# Reading mutations in a minibinder against an Eggerthellaceae protein

The target is a component of anaerobic dehydrogenase from Eggerthellaceae.

Target sequence: MEQGTKQSVDSARMNAAESSVVYALFASALSAIPDKKTVDQMISLLEATGTEASSPVVADKTLIQRFYDRMVIATSTLYIPAIESCMRYAREDESGRIEAGQVDGSPMTEVSACYRIYGFDARSLQGFQPLVGSLRPDHLVVELAFMAQLRLVQAGEGVKAQAAQAFADEFLARHLSWVPTLCEFAHQRGEEDVYVQLLEAVKGWIQMDAS

Starting binder sequence: MTEEERALRFFKKVFDPDEYAALKAYGANPEHREEFLVLYRMAYPAKAAFFGGDEDALLAYFD

A model of the two together, with the target as the first chain:
């Protein structure tokens, strides 16, 4: 059954607006202390991407500590360096264990220029401020939040919307293609938890969005 | 004018002096030249769209 051009345009606009919300929710879930609201958002994201939770997700002290260990405390054995340069330059050791590369200025320069073009200010991000206030420009949270802004502009009309779609598609392909490596890194460190599942959900979403 | 020269002219008008210097140094490294040109190809249409796609209006705005 063929849909009319009017319905296709309206569907594409709605899809961009929905995509914007999903990217924003991922950015929020990975950067906020997991209170009840954030846990509800995590559950919704896992359901929307078909990602099965290994255990109930409950906003409690154990989950808060896991947030700190996964996202905040760089010396934790559970820490995930969700930074583009760390994963683009990751190496495998002889046993297949993925080791993060050193932080590099090249992806930071690239994404910062992109942010400047759209007036995106990472300092306006909500979340756990000690984390958010110190994020590198090429951190996953920042790049996901930027995608949310691009998809929001795309949901508008005219040449701005068309330009934002093209920009978003290129940014996604060039600056979020490292997420599968991040997921492999995370799976090699500690037991499966909601943060590993969220990264798998991000991967699934990005792969669907890129197709 | 080469695409690299067009990119530098564009970046000089759009970015502040410190950002421009960083982008110029980035593009001067041969390892980053293709990515530098990709940045220009992405940025130019996006910025032009704020002026309705009018390249002359874009250039006049930054003069």
């Amino acid at each position: 059954m063929e849909q009319g051009t009017k319905q296709s345009v309206d569907s594409a606009r709605m899809n961009a607006a929905e995509s914007s919300v999903v990217y924003a929710l991922f950015a929020s879930a990975l950067s906020a202390i997991p209170d009840k609201k954030t846990v509800d958002q995590m559950i919704s994201l896992l359901e929307a991407t078909g990602t099965e939770a290994s255990s109930p997700v409950v906003a409690d002290k154990t989950l808060i500590q896991r947030f700190y260990d996964r996202m905040v405390i760089a010396t934790s054995t559970l820490y995930i360096p969700a930074i583009e340069s760390c994963m683009r330059y990751a190496r495998e050791d002889e046993s297949g264990r993925i080791e993060a590369g050193q932080v590099d200025g090249s992806p930071m320069t690239e994404v910062s220029a992109c942010y400047r073009i759209y007036g995106f200010d990472a300092r306006s991000l909500q979340g756990f401020q000690p984390l958010v206030g110190s994020l590198r420009p090429d951190h996953l949270v920042v790049e996901l939040a930027f995608m949310a802004q691009l998809r929001l502009v795309q949901a508008g009309e005219g040449v701005k919307a068309q330009a934002a779609q093209a920009f978003a598609d290129e940014f996604l392909a060039r600056h979020l293609s490292w997420v599968p490596t991040l997921c492999e890194f995370a799976h090699q460190r500690g037991e499966e938890d909601v943060y590993v599942q969220l990264l798998e959900a991000v991967k699934g979403w990005i792969q669907m969005d890129a197709s | 004018m080469t695409e690299e020269e067009r990119a530098l002219r564009f970046f000089k008008k759009v970015f502040d002096p410190d950002e421009y210097a960083a982008l110029k140094a980035y593009g001067a490294n041969p390892e980053h030249r293709e990515e530098f040109l990709v940045l220009y190809r992405m940025a130019y249409p996006a910025k032009a769209a704020f002026f309705g796609g009018d390249e002359d209006a874009l250039l006049a705005y930054f003069d």

Every structure and binding outcome here is a prediction, untested by experiment.

## 1. Ala46→Met

Does the binder mutation Ala46→Met help or harm predicted binding? It harms it badly. The binder's Ala46, in helix 3, rests against the target's Tyr118 and Phe167. With methionine there, no reliable binding pose emerges, which suggests little room beside those rings. The starting design remains the incumbent, the best so far and the basis of the next mutant.

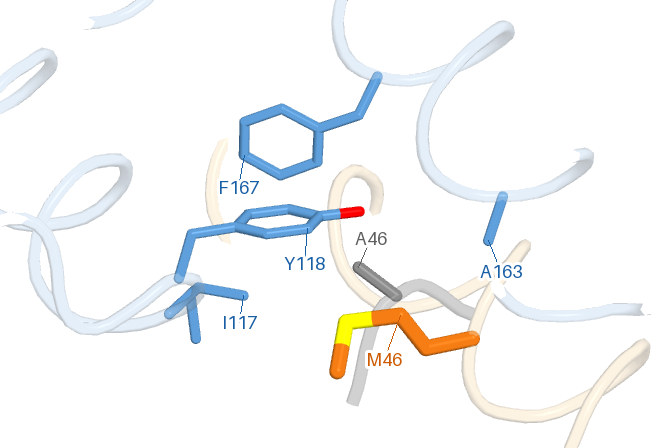
Ala46→Met overlaid on the incumbent's pose, with the old side chain gray, the new one orange, and target residues, including Tyr118 and Phe167, blue. Here and below, any dashes link polar atoms that lie close in one sampled model; some don't hold up in repeat predictions, and the text doesn't count them.

## 2. Met42→Tyr

Does Met42→Tyr raise, lower or preserve predicted binding? It lowers it sharply. The binder's Met42 lies against the target's Phe167, Glu170 and Phe171, whereas the mutant cannot be placed with confidence. A flexible methionine can probably follow this surface where a rigid, hydroxyl-tipped ring cannot.

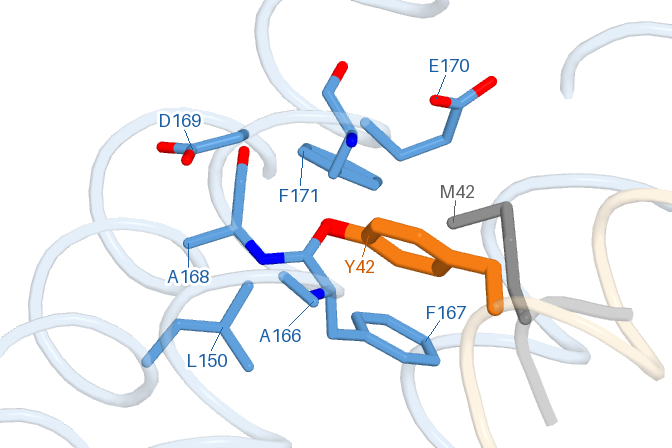
Met42→Tyr overlaid on the incumbent's pose, near target Phe167, Glu170 and Phe171.

## 3. Met42→Tyr + Pro45→Val

Does Met42→Tyr + Pro45→Val strengthen or weaken the modelled complex? It weakens it greatly. The binder's Pro45 only grazes the target's Ala163. Replacing a proline can relax a helix, but valine does not rescue the tyrosine, and the pose is again uncertain.

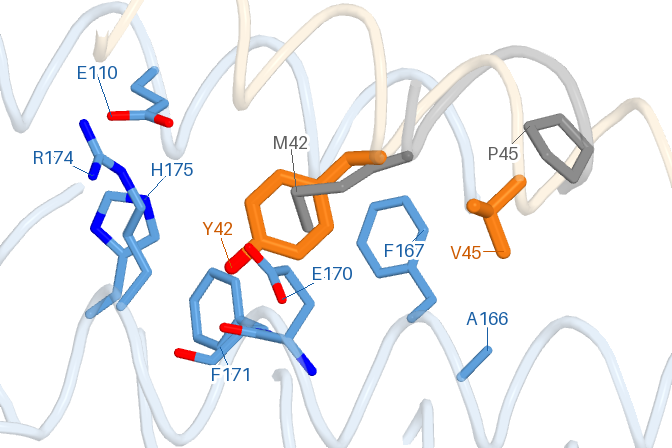
Met42→Tyr + Pro45→Val, with target Phe167, Glu170, Phe171 and Arg174.

## 4. Phe15→Leu

Is the Phe15→Leu mutant predicted to bind more tightly or more loosely than the incumbent? Far more tightly, and it becomes the incumbent. In this binder loop, phenylalanine touches the target's Ala113, Arg116 and Ile117; leucine keeps Ala113 and Arg116.

Elsewhere, binder Val14 now meets target Ile117, binder Leu23 meets target Thr109, and binder Phe50 meets target Tyr118. The binder's Glu19 and Glu35 stop pressing against the target's Arg116 and Glu110, respectively, though Glu19 keeps its salt bridge. The smaller side chain may let the surrounding helices settle better onto the target.

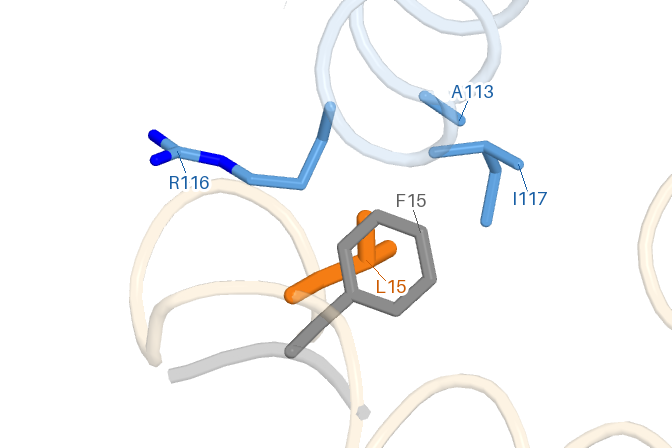
Phe15→Leu, with target Ala113, Arg116 and Ile117.

## 5. Leu23→His + Met42→His

Is Leu23→His + Met42→His expected to help or harm binding? To harm it severely. Binder Leu23 had covered target Thr109, and binder Met42 target Phe167 and Glu170; now no dependable pose appears. Polar rings may be poor substitutes for these nonpolar chains, though we cannot say which matters more.

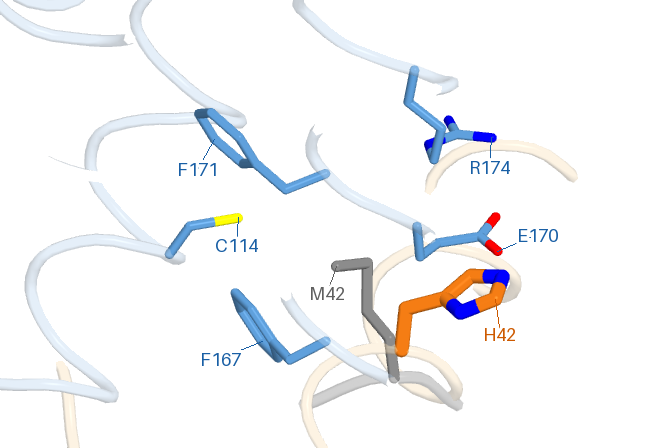
Met42→His overlaid on the incumbent's pose, near target Phe167, Glu170 and Phe171.

## 6. Leu15→Val + Leu39→Phe

Does Leu15→Val + Leu39→Phe raise, lower or preserve computed affinity? It lowers it steeply. Binder Leu15 had rested on target Ala113 and Arg116, while binder Leu39 skimmed target Glu110, Ala113 and Cys114.

The binder now moves: its valine meets target Gln129, and its phenylalanine meets target Tyr68, Val72, Ile73, Phe128 and Pro130. Binder Phe10 leaves target Ile117, and binder Tyr26 loses target Ser106 and its hydrogen bond to target Glu110. The new contacts apparently cannot replace the old site.

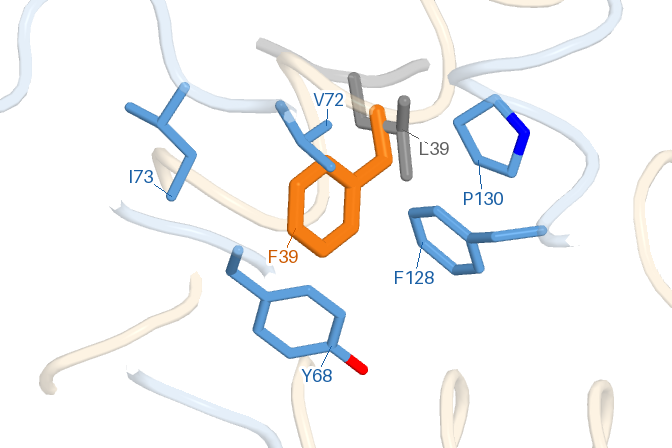
Leu39→Phe, with the incumbent overlaid on the mutant's pose, near target Tyr68, Val72, Ile73 and Phe128.

## 7. Glu19→Met + Ala22→Lys

Does Glu19→Met + Ala22→Lys strengthen or weaken the predicted complex? It weakens it greatly, leaving no convincing pose. Binder Glu19 had formed a salt bridge with target Arg116, and binder Ala22 brushed target Thr109. Removing an acid and adding a base plausibly makes helix 2 a worse partner for that arginine.

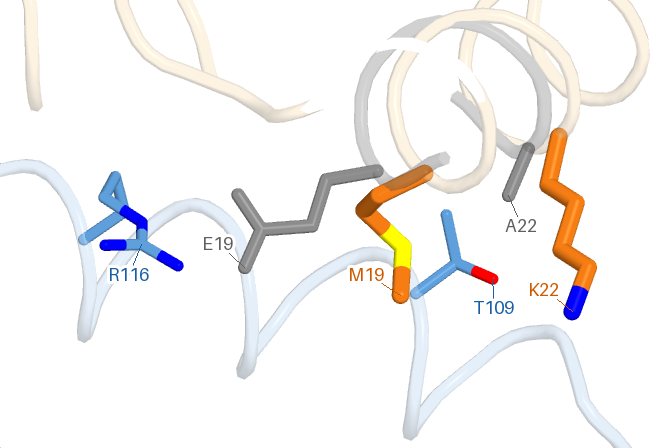
Glu19→Met + Ala22→Lys overlaid on the incumbent's pose, near target Thr109 and Arg116.

## 8. Glu19→Leu + Pro45→Val

Should we expect tighter or looser binding from Glu19→Leu + Pro45→Val? Much looser, the prediction says, with no trustworthy placement. Leucine cannot form the salt bridge to target Arg116. The proline's contact with target Ala163 is faint, but its backbone shape could matter, so either mutation may be responsible.

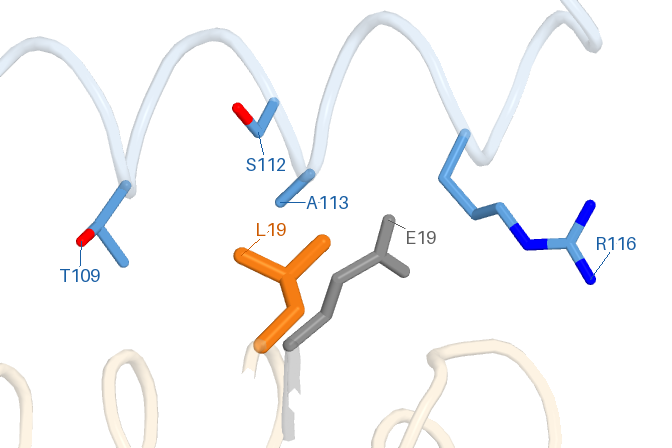
Glu19→Leu, with target Thr109, Ser112, Ala113 and Arg116.

## 9. Leu23→Phe

Does Leu23→Phe help or harm modelled binding? It harms it badly. Leucine sits against the target's Thr109; phenylalanine keeps that contact and also reaches the target's Ala113. The contacts alone do not explain the loss, although the ring may crowd the interface. Touching more of the target is no guarantee of a better fit.

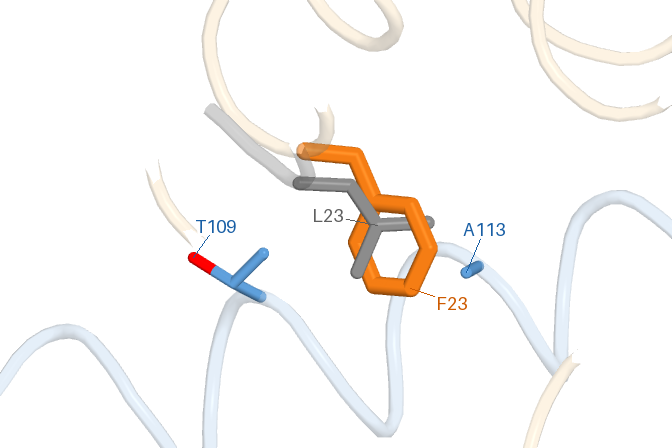
Leu23→Phe, with target Thr109 and Ala113.

## 10. Val14→Tyr + Ala22→Asn

Does predicted binding rise, fall or hold with Val14→Tyr + Ala22→Asn? It falls a long way. Binder Val14 had leaned on target Ile117, whereas tyrosine merely brushes target Arg116. Asparagine, like alanine, hardly reaches target Thr109. Binder Lys47 gains contact with target Ile117 and a hydrogen bond to its backbone, so the contacts offer no clear explanation.

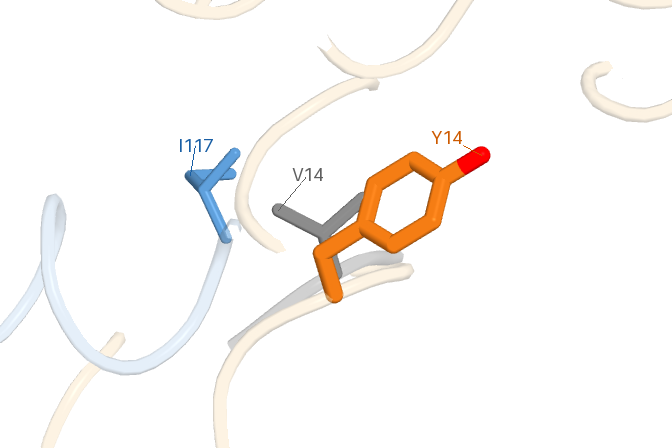
Val14→Tyr, with target Ile117.

## 11. Ala22→Ser + Met42→Tyr

Does Ala22→Ser + Met42→Tyr strengthen or weaken the computed complex? It weakens it severely. The alanine's light touch on target Thr109 and the methionine's contacts with target Phe167 and Glu170 vanish, and neither replacement finds a lasting partner. The binder shifts, and its Asp16 loses a salt bridge to target Arg116. Tyrosine is the likelier cause, given its effect alone.

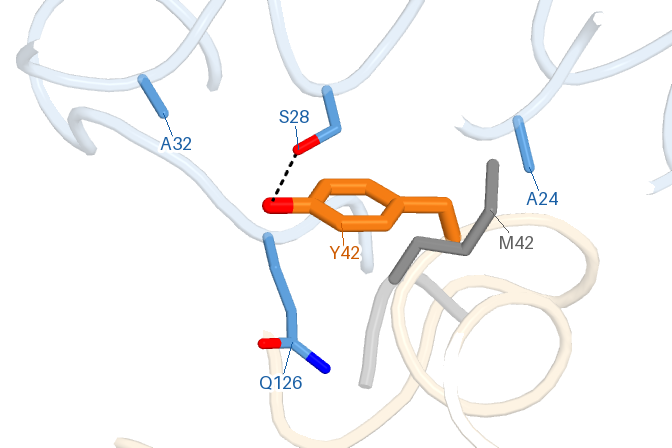
Met42→Tyr, with the incumbent overlaid on the mutant's pose, near target Ala24, Ser28, Ala32 and Gln126.

## 12. Met42→Ala + Ala49→Gln

Is the Met42→Ala + Ala49→Gln mutant predicted to hold on more tightly or more loosely? Far more loosely, and its pose is unresolved. Alanine is probably too short to cover target Phe167 and Glu170 as methionine does. Glutamine may also crowd target Val159 and Lys160, where binder Ala49 had nestled.

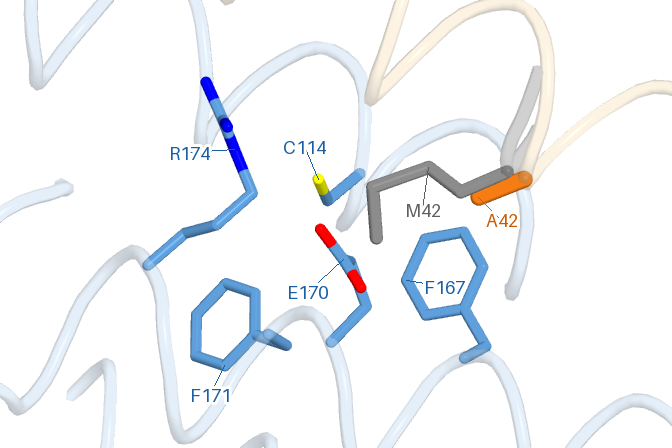
Met42→Ala overlaid on the incumbent's pose, near target Phe167, Glu170 and Phe171.

## 13. Tyr26→His + Glu35→Ser

Does Tyr26→His + Glu35→Ser help or harm predicted binding? It helps, and both mutations join Leu15 in the incumbent. Histidine preserves the tyrosine's contacts with target Ser106, Thr109 and Glu110, including the hydrogen bond to Glu110.

Binder Glu35 had put a negative charge beside that same acid. Serine instead hydrogen-bonds to target Glu110 and Arg174, with a backbone hydrogen bond to the arginine too, and binder Leu39 settles against target Glu110. Relief of repulsion is an appealing explanation, but neither mutation is tested alone.

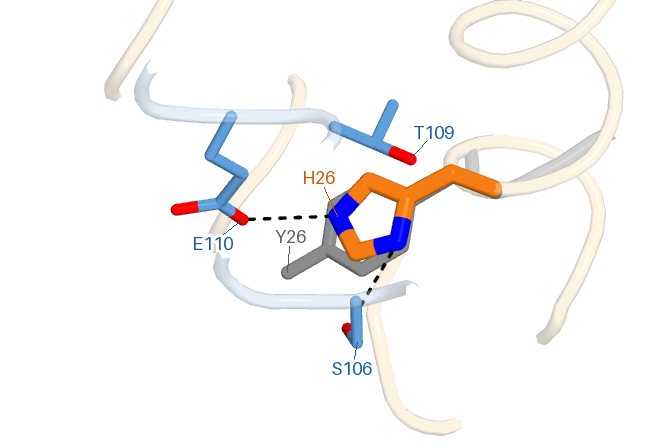
Tyr26→His, with target Ser106, Thr109 and Glu110.

## 14. Phe50→Ser

Does Phe50→Ser raise, lower or preserve expected binding? It lowers it drastically. The binder's Phe50 lies against the target's Tyr118 and Lys160, and with serine no credible pose remains. A small polar group presumably cannot cover an aromatic ring and a lysine's hydrocarbon stem.

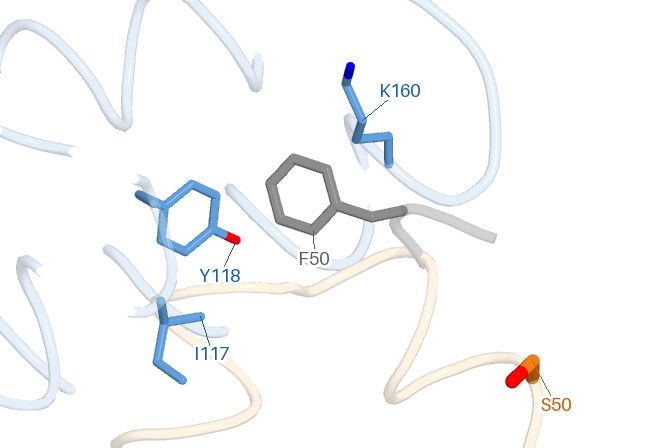
Phe50→Ser overlaid on the incumbent's pose, near target Ile117, Tyr118 and Lys160.

## 15. Leu59→Glu + Phe62→Leu

Does Leu59→Glu + Phe62→Leu strengthen or weaken the modelled complex? It strengthens it, and both mutations pass into the incumbent. These positions in binder helix 4 make no persistent target contact before or after, and binder Val14 even loses its contact with target Ile117. The contacts do not explain the gain; an effect on the binder's own fold is possible.

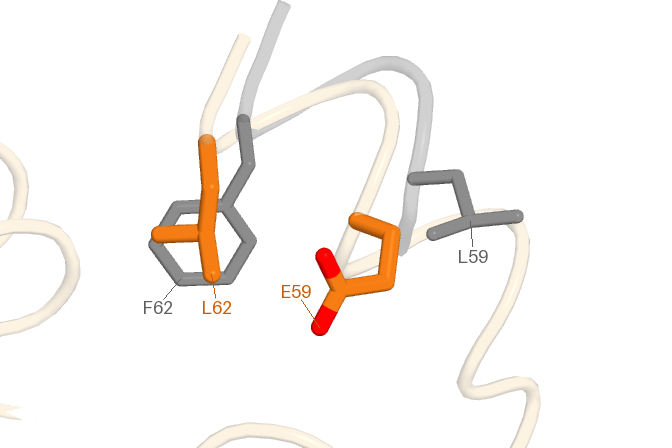
Leu59→Glu + Phe62→Leu, with no target residue near enough to draw.

## 16. Glu19→Lys + Ser35→Lys

Is predicted binding tighter or looser with Glu19→Lys + Ser35→Lys? Much looser. Binder Lys19 puts a positive charge against target Arg116, where there had been a salt bridge. Binder Lys35 touches target Glu110 but lacks the serine's hydrogen bonds. Binder His26 also loses a hydrogen bond to target Ser106, and binder Leu39 leaves target Glu110. Repulsion and lost polar contacts probably both contribute.

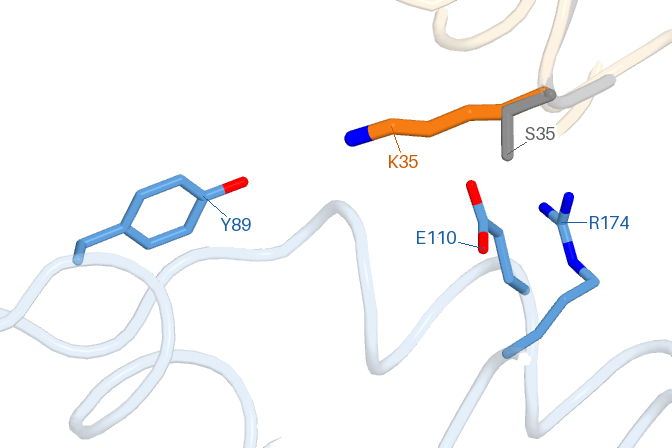
Ser35→Lys, with target Tyr89, Glu110 and Arg174.

## 17. Glu19→Lys + Leu23→His

Does Glu19→Lys + Leu23→His help or harm computed binding? It harms it greatly. Lysine gives up the salt bridge to target Arg116 and finds no stable partner, while histidine trades leucine's seat on target Thr109 for a light touch there and on target Ala113.

Binder Val14 regains target Ile117, but binder His26 loses its hydrogen bond to target Ser106, binder Ser35 its backbone bond to target Arg174, and binder Leu39 its contact with target Glu110. The disturbance seems to spread beyond helix 2.

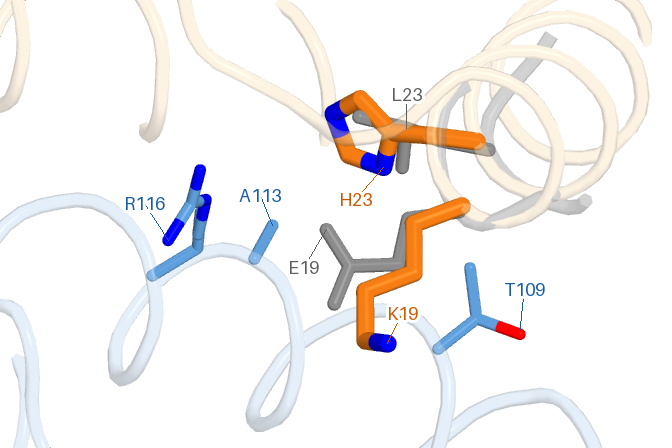
Glu19→Lys + Leu23→His, with target Thr109, Ala113 and Arg116.

## 18. Leu23→Phe + Met42→Arg

Does Leu23→Phe + Met42→Arg raise, lower or preserve predicted affinity? It lowers it sharply. Phenylalanine again reaches target Ala113 as well as Thr109. Arginine keeps target Phe167 and Glu170 but exchanges Phe171 for Ala166, forming no salt bridge. Binder His26 loses its hydrogen bond to target Ser106, and binder Ser35 its backbone bond to target Arg174. Since Leu23→Phe fares badly alone, arginine's share is uncertain.

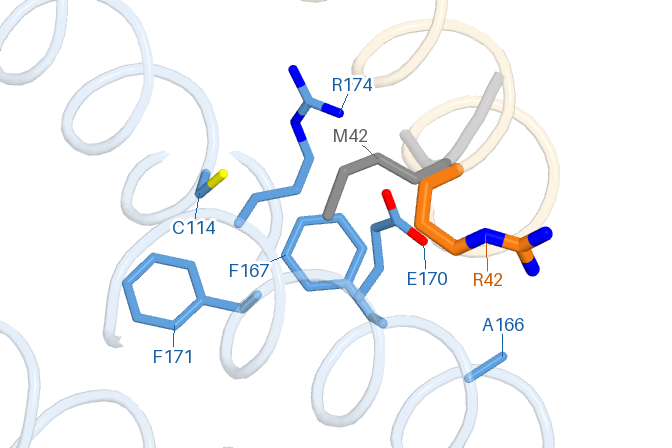
Met42→Arg, with target Ala166, Phe167, Glu170 and Phe171.

## What does this target want from a binder?

The best design is mutant 15, carrying Phe15→Leu + Tyr26→His + Glu35→Ser + Leu59→Glu + Phe62→Leu. It ranks far above the start, with a confidently predicted interface.

Final binder sequence: MTEEERALRFFKKVLDPDEYAALKAHGANPEHRESFLVLYRMAYPAKAAFFGGDEDALEAYLD

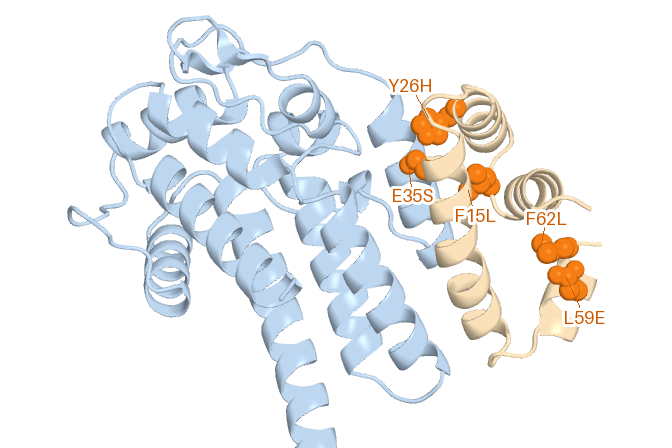
The final complex, with the target pale blue, the binder pale orange, and side chains that differ from the start as orange spheres.

The predictions favor nonpolar side chains of closely matched size. Along binder helix 3, that means flexible Met42 against target Phe167, Glu170 and Phe171, small Ala46 against target Tyr118 and Phe167, and aromatic Phe50 against target Tyr118 and Lys160. Binder Ala49 adds contact with target Val159, and binder Phe10 and Ala43 cover target Ile117. Leucine beats phenylalanine at binder position 15, beside target Ala113 and Arg116, and at 23, beside target Thr109.

They also favor complementary polar groups: binder Asp16 and Glu19 facing target Arg116, binder His26 hydrogen-bonding to target Ser106 and Glu110, and a small, neutral Ser35 on the binder linking target Glu110 and Arg174. These preferences are less certain, since they rest on modelled contacts and paired mutations.

The predictions argue most directly against tyrosine at binder position 42, methionine at 46, phenylalanine at 15 or 23, and serine at 50. More tentatively, they argue against any replacement tried for binder Met42 or Glu19, and against like charges beside target Glu110 or Arg116.